Biochemist: The target is a DUF4280 domain-containing protein from Streptomycetaceae.

Target sequence: MPLVLAEGAIMQCSHGGQCKLAPGNTAVTVSGKGVLTIGAEAPFTFGSAAAPVPGMIAPCTAMTPGGTPQPCTTTPALPDGLATKLVVGGKPVLLATAHGATASGTGVGTWQITDPGQTFLEAI

Starting nanobody, numbered sequentially rather than by an antibody scheme: QLQLVESGGGLVQAGGSMRLSCAASGSTSGYFRGWHRQAPGKQRELVAAIFGPVIIYDDSVKGRFTISRDNTKNTVYLQMNSLKVEDTAVYYCARSRRITDEPDYWGQGTQVTVSS

Predicted structure:
């Protein structure tokens, strides 16, 4: 079973952007960190080197053809990244398998989870 | 055969505090330990649960109730603060395999009555 995402999970885009996700829903916590539900991953806009965002670990390098930074914006997680049997606050919980598409200055990209933010709680 | 035994219930005025205890007489390793309550005429509902680092609260009690576990005594506690008349119920401790599973063992229950 895949791991559940908790506050502090790291999402990465296909242009090298990395960001910590927050806030979690504290109705369910793992080591004091709330679990992440659908909506925490999208809509989300990565930061650039010139315009960092809260929780940024690494900038997204996507640019328009004219060279203006336009970092990735996420679309919602595909269904295989959502728990079917764990709903918190009326929303499916996000899993370590979460992934989806982005839109940026370079066109369509992808996003994925590189760190679920906790190592104990699994779900389907 | 596992037995779960609740203690600590009783009568308390609104705004008061009370601590419930649930001692287990068998293995609870690998299981959620939790508290449910049943008010008169209502269905039994989850109040709080704990398993390792995972803690769950119903929204109606979050910030007022605290669940904790003492593994050396195989005992789970529910600290109830800022009690309301609406918290009046029979409180049951329980064990379940998963967050969403029905408990496979129940205590006999302890009455908590909150008077205005």
């Amino acid at each position: 079973m895949p791991l559940v995402l908790a506050e502090g999970a790291i999402m990465q885009c296909s242009h090298g952007g990395q960001c910590k996700l927050a806030p979690g829903n504290t109705a369910v916590t793992v080591s004091g960190k709330g679990v992440l539900t659908i909506g925490a991953e999208a809509p989300f806009t990565f930061g650039s080197a010139a315009a960092p965002v809260p929780g940024m670990i690494a900038p997204c390098t996507a640019m328009t053809p004219g060279g203006t930074p336009q970092p990735c914006t996420t679309t919602p997680a595909l269904p295989d990244g959502l728990a079917t049997k764990l709903v918190v606050g009326g929303k499916p919980v996000l899993l370590a398998t979460a992934h989806g598409a982005t839109a940026s200055g370079t066109g369509v990209g992808t996003w994925q989870i590189t760190d679920p933010g906790q190592t104990f709680l699994e779900a389907i | 055969q596992l037995q779960l035994v609740e203690s600590g219930g009783g009568l308390v005025q609104a705004g008061g505090s009370m601590r419930l205890s649930c001692a287990a007489s068998g293995s609870t390793s690998g299981y959620f330990r939790g508290w449910h309550r049943q008010a008169p005429g209502k269905q039994r509902e989850l109040v709080a649960a704990i398993f390792g680092p995972v803690i769950i609260y119903d929204d109606s009690v979050k910030g007022r109730f605290t669940i904790s576990r003492d593994n050396t005594k195989n005992t789970v506690y529910l600290q109830m603060n800022s009690l309301k008349v609406e918290d009046t119920a029979v409180y049951y401790c329980a064990r379940s395999r998963r967050i969403t599973d029905e408990p496979d063992y129940w205590g006999q229950g302890t009455q908590v009555t909150v008077s205005s």

Structural biologist: Every structure and binding change here is a computed prediction, not a measurement.

Biochemist: The first step is P53H/R98I/I99Y. Is this variant predicted to be the better binder?

Structural biologist: No, it is predicted to be far worse, so the start remains our reference. There, the binder's CDR2 residue Pro53 rests against target Val30, Ser31 and Phe120, with a backbone hydrogen bond to Ser31. In CDR3, Ile99 meets target Leu86 and Leu121, while Arg98 grazes target Ile124. The variant cannot be placed reliably, and no single replacement can be blamed.

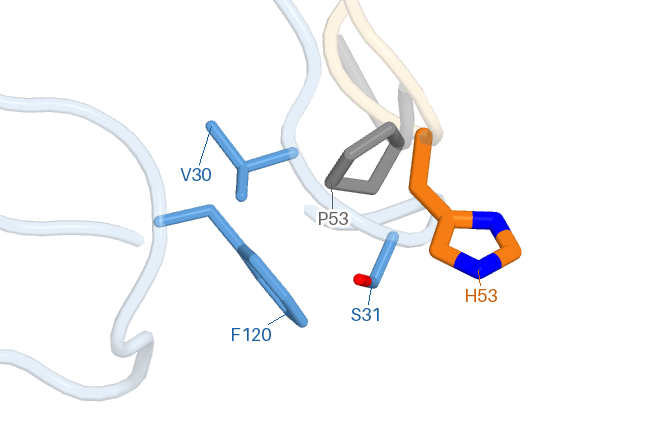
P53H, with the old side chain gray, the new one orange, and target Val30, Ser31 and Phe120 blue. Dashes in these pictures mark polar contacts in a single prediction; only those that persist from model to model count as bonds in the text.

Biochemist: What happens to binding with P53N/I56V/T100V?

Structural biologist: It likely falls sharply. Besides Pro53, this changes binder Ile56, which lies against target Val28, and binder Thr100, which skims target Lys85. No dependable complex emerges to show which change matters.

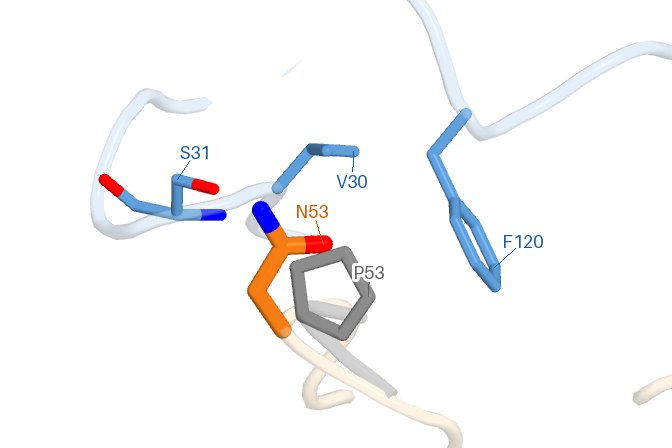
P53N overlaid on the reference pose, beside target Val30, Ser31 and Phe120.

Biochemist: How does Y57V alter recognition of the target?

Structural biologist: Predicted recognition improves, making this the reference. This CDR2 position keeps its backbone hydrogen bond to target Ala27, and binder Ile99 gains contact with target Val28. Valine favors an extended backbone, which may help CDR2 lie along the target's strand.

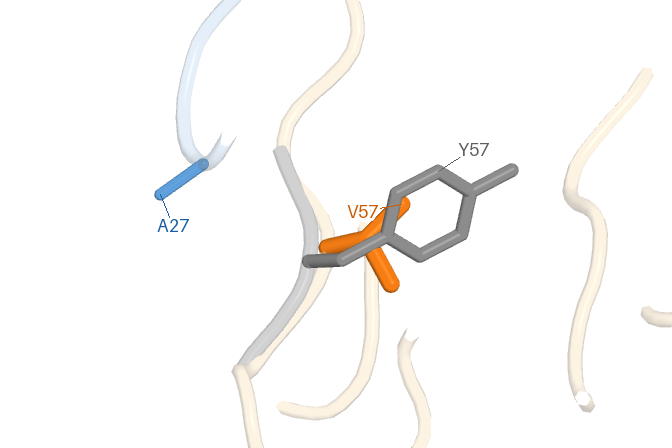
Y57V beside target Ala27.

Biochemist: In which direction does P53G push binding?

Structural biologist: Steeply downward in the prediction, with no credible placement. Glycine removes the ring that meets target Val30 and Phe120 and frees a backbone that proline restrains. Either loss could matter.

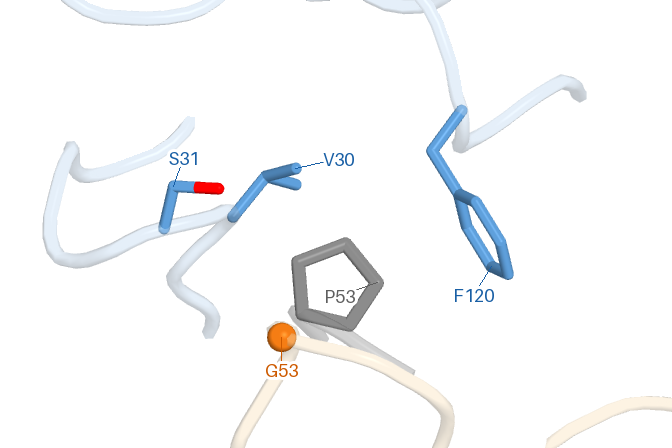
P53G overlaid on the reference pose, near target Val30, Ser31 and Phe120.

Biochemist: Would you call F51N/P53V/R98Y beneficial, detrimental or neutral?

Structural biologist: Strongly detrimental, as modelled. In the reference, Phe51 of CDR2 leans on target Phe120, and binder Arg98 just reaches target Met1. The variant's contacts are uncertain, and with Pro53 also replaced, the effects cannot be separated.

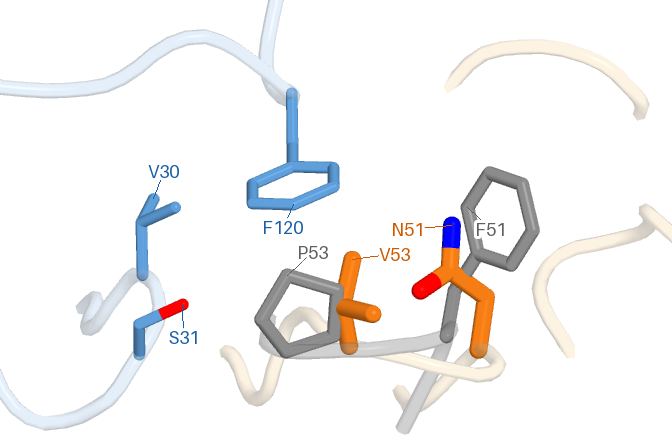
P53V and F51N with target Val30, Ser31 and Phe120.

Biochemist: Is P53S predicted to bind better?

Structural biologist: No, far worse, with no trustworthy pose. Serine is small and polar, probably a poor substitute for a rigid ring against the target's nonpolar Val30 and Phe120.

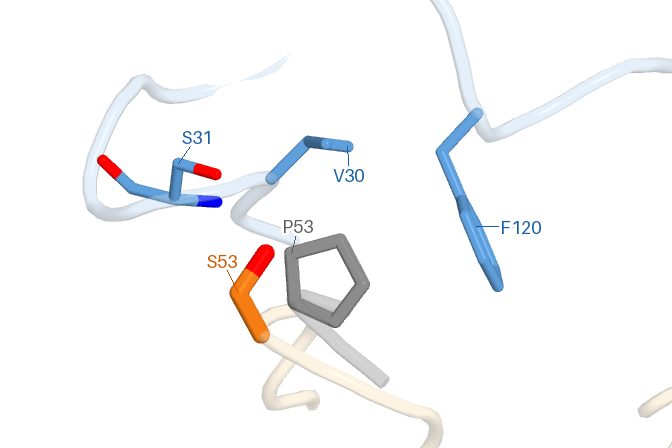
P53S superimposed on the reference pose, with target Val30, Ser31 and Phe120.

Biochemist: What becomes of binding with P53A?

Structural biologist: It likely drops a long way, and the binder again has no settled position. Alanine is nonpolar, so simply avoiding polarity beside target Val30 and Phe120 seems insufficient.

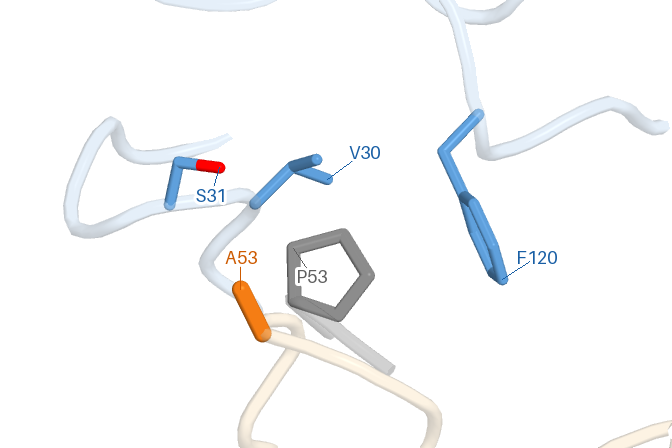
P53A overlaid on the reference pose, facing target Val30, Ser31 and Phe120.

Biochemist: How does V54M affect recognition?

Structural biologist: Computed recognition worsens greatly. Binder Val54, in CDR2, nestles among target Val30, Phe120 and Leu121. Methionine is also hydrophobic but may be too long for that space, though there is no reliable pose to confirm this.

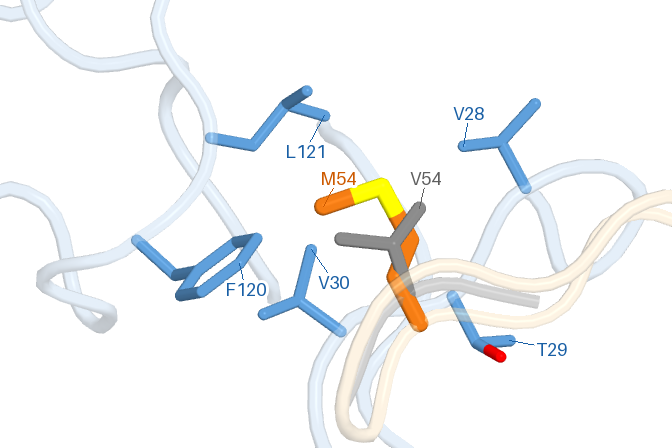
V54M overlaid on the reference pose, with target Val28, Thr29, Val30, Phe120 and Leu121.

Biochemist: Which way does P53V alone move binding?

Structural biologist: Far downward, by prediction, leaving no convincing complex. Valine offers target Val30 and Phe120 as many side-chain carbons as proline does, which suggests that the ring's shape or backbone restraint is what counts.

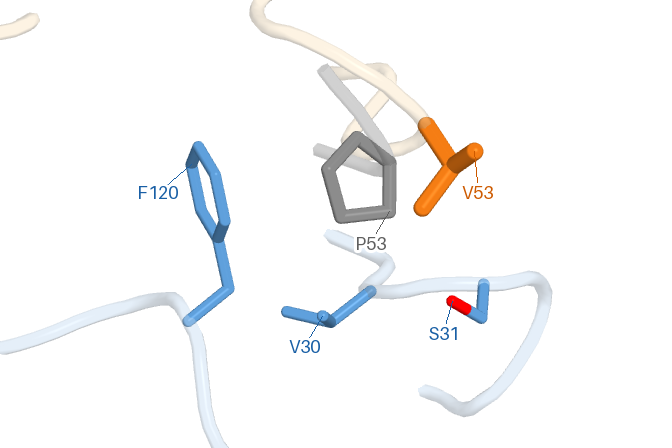
P53V set on the reference pose, beside target Val30, Ser31 and Phe120.

Biochemist: Is I55N beneficial, detrimental or neutral?

Structural biologist: Predicted to be detrimental, so Ile55 stays in CDR2. The backbone hydrogen bond to target Thr29 survives, but binder Ile99 loses target Val28. Asparagine suits strands less well than isoleucine and may loosen the pairing.

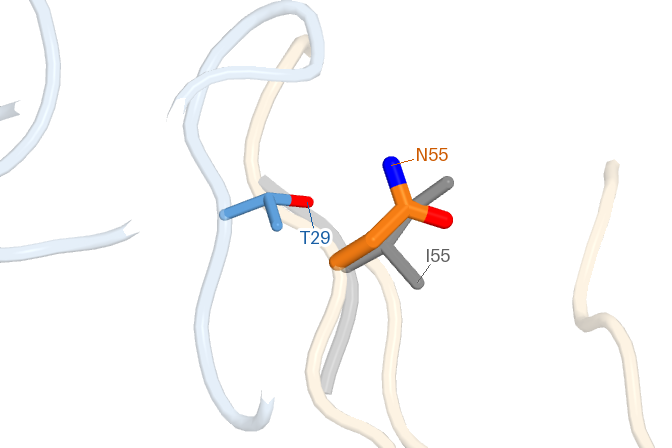
I55N beside target Thr29.

Biochemist: The next step is R98Y alone. Is it predicted to be the better binder?

Structural biologist: Yes, and it becomes the reference. Where arginine only brushes target Met1, tyrosine lies against target Glu122 and Ala123 and hydrogen-bonds to the Glu122 backbone. A ring that offers both packing surface and a hydroxyl plausibly explains the gain.

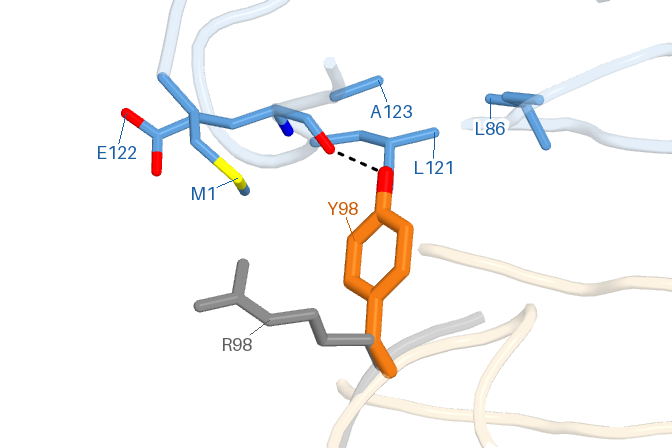
R98Y with target Met1, Leu86, Leu121, Glu122 and Ala123.

Biochemist: What happens to binding with P53V on this reference?

Structural biologist: It likely plunges, again without a dependable pose. Binder Tyr98 apparently cannot make up for proline's fit against target Val30, Ser31 and Phe120.

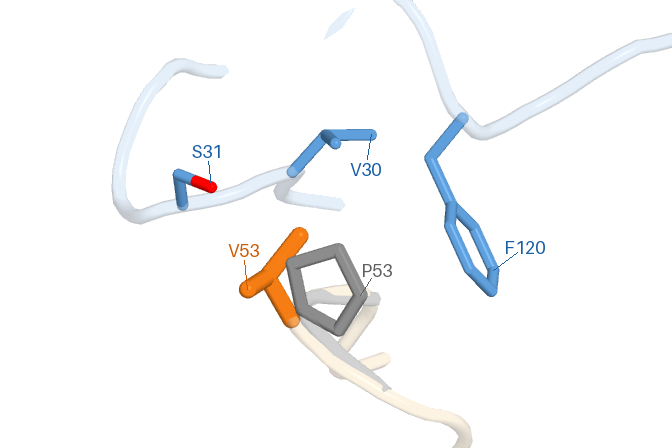
P53V overlaid on the reference pose, next to target Val30, Ser31 and Phe120.

Biochemist: How does I56V/Y98L/T100M change recognition?

Structural biologist: Modelled recognition improves, and all three replacements enter the reference. Binder Val56 keeps the contact with target Val28. Leu98 gives up tyrosine's contacts and only grazes target Met1. Met100 settles against target Leu86, whereas threonine hardly reaches that residue or Lys85. The added hydrophobic contact may outweigh the loss, but no replacement is tested separately.

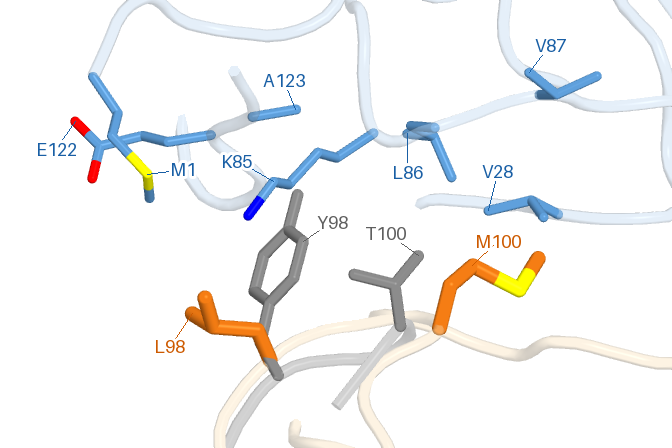
Y98L and T100M with target Met1, Val28, Lys85, Leu86, Val87, Glu122 and Ala123.

Biochemist: In which direction does V54L/I55F/M100F push binding?

Structural biologist: Sharply downward in the prediction, with no clear placement. All three add bulk: at binder Val54 against target Val30, Phe120 and Leu121, at Ile55 opposite target Thr29, and at Met100 against target Leu86. Crowding at position 54 would agree with V54M, but any of them could contribute.

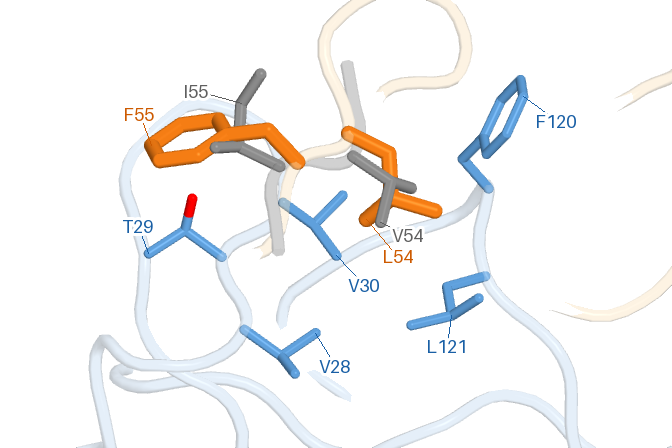
V54L and I55F overlaid on the reference pose, with target Val28, Thr29, Val30, Phe120 and Leu121.

Biochemist: Which label fits F51N alone: beneficial, detrimental or neutral?

Structural biologist: Beneficial, as computed, and it joins the reference. Asparagine sits against target Phe120, as phenylalanine does, so the contacts do not explain the gain. Since F51N and R98Y each help separately, P53V probably accounts for their poor result in combination with it.

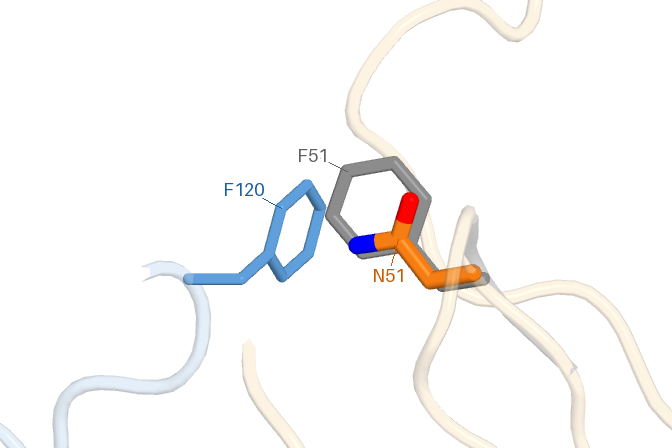
F51N beside target Phe120.

Biochemist: Is N51I predicted to bind better?

Structural biologist: No, worse, so Asn51 stays. Isoleucine makes only glancing contact with target Phe120, and binder Met100 loses its packing against target Leu86. With both phenylalanine and isoleucine behind asparagine, hydrophobicity alone seems not to be what this position needs.

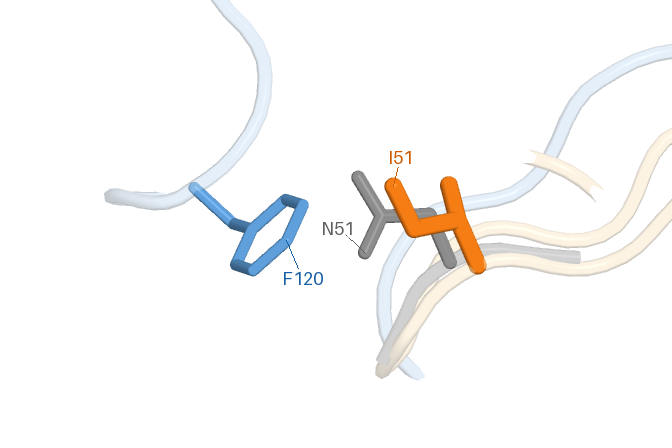
N51I beside target Phe120.

Biochemist: Which design is best overall?

Structural biologist: The one carrying F51N/I56V/Y57V/R98L/T100M, which has a confidently modelled interface and is predicted to bind far better than the start.

Its sequence: QLQLVESGGGLVQAGGSMRLSCAASGSTSGYFRGWHRQAPGKQRELVAAINGPVIVVDDSVKGRFTISRDNTKNTVYLQMNSLKVEDTAVYYCARSRLIMDEPDYWGQGTQVTVSS

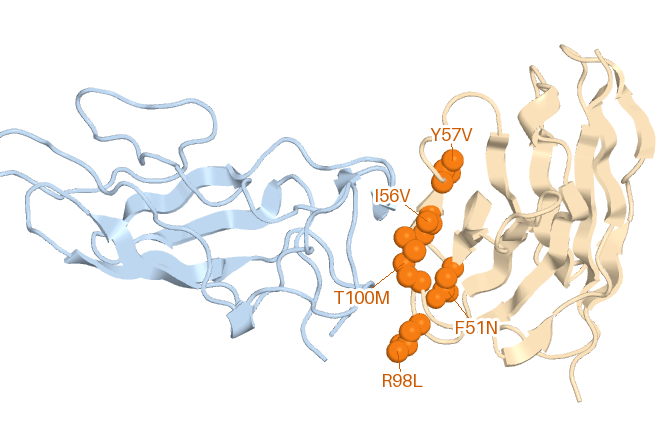
The whole final complex, with the target pale blue, the binder pale orange, and side chains that differ from the start as orange spheres.

Biochemist: What does this target want from a binder?

Structural biologist: The predictions favor a CDR2 that runs along the target's strand, with backbone hydrogen bonds from binder positions 53, 55 and 57 to target Ser31, Thr29 and Ala27. They favor proline at 53 and compact valine at 54 against target Val30 and Phe120, followed by beta-branched residues at 55 to 57. At 51, asparagine does best of the residues tried.

In CDR3, they favor aliphatic side chains: Ile99 against target Val28, Leu86 and Leu121, and Met100 against Leu86, although methionine's own contribution is not isolated. Position 98 accommodates tyrosine or leucine, the latter resting on target Met1 in the final complex. There, framework Lys62 also hydrogen-bonds to target Thr26.

The predictions argue against replacing the binder's Pro53, lengthening the side chain at 54, or putting asparagine at 55 or isoleucine at 51.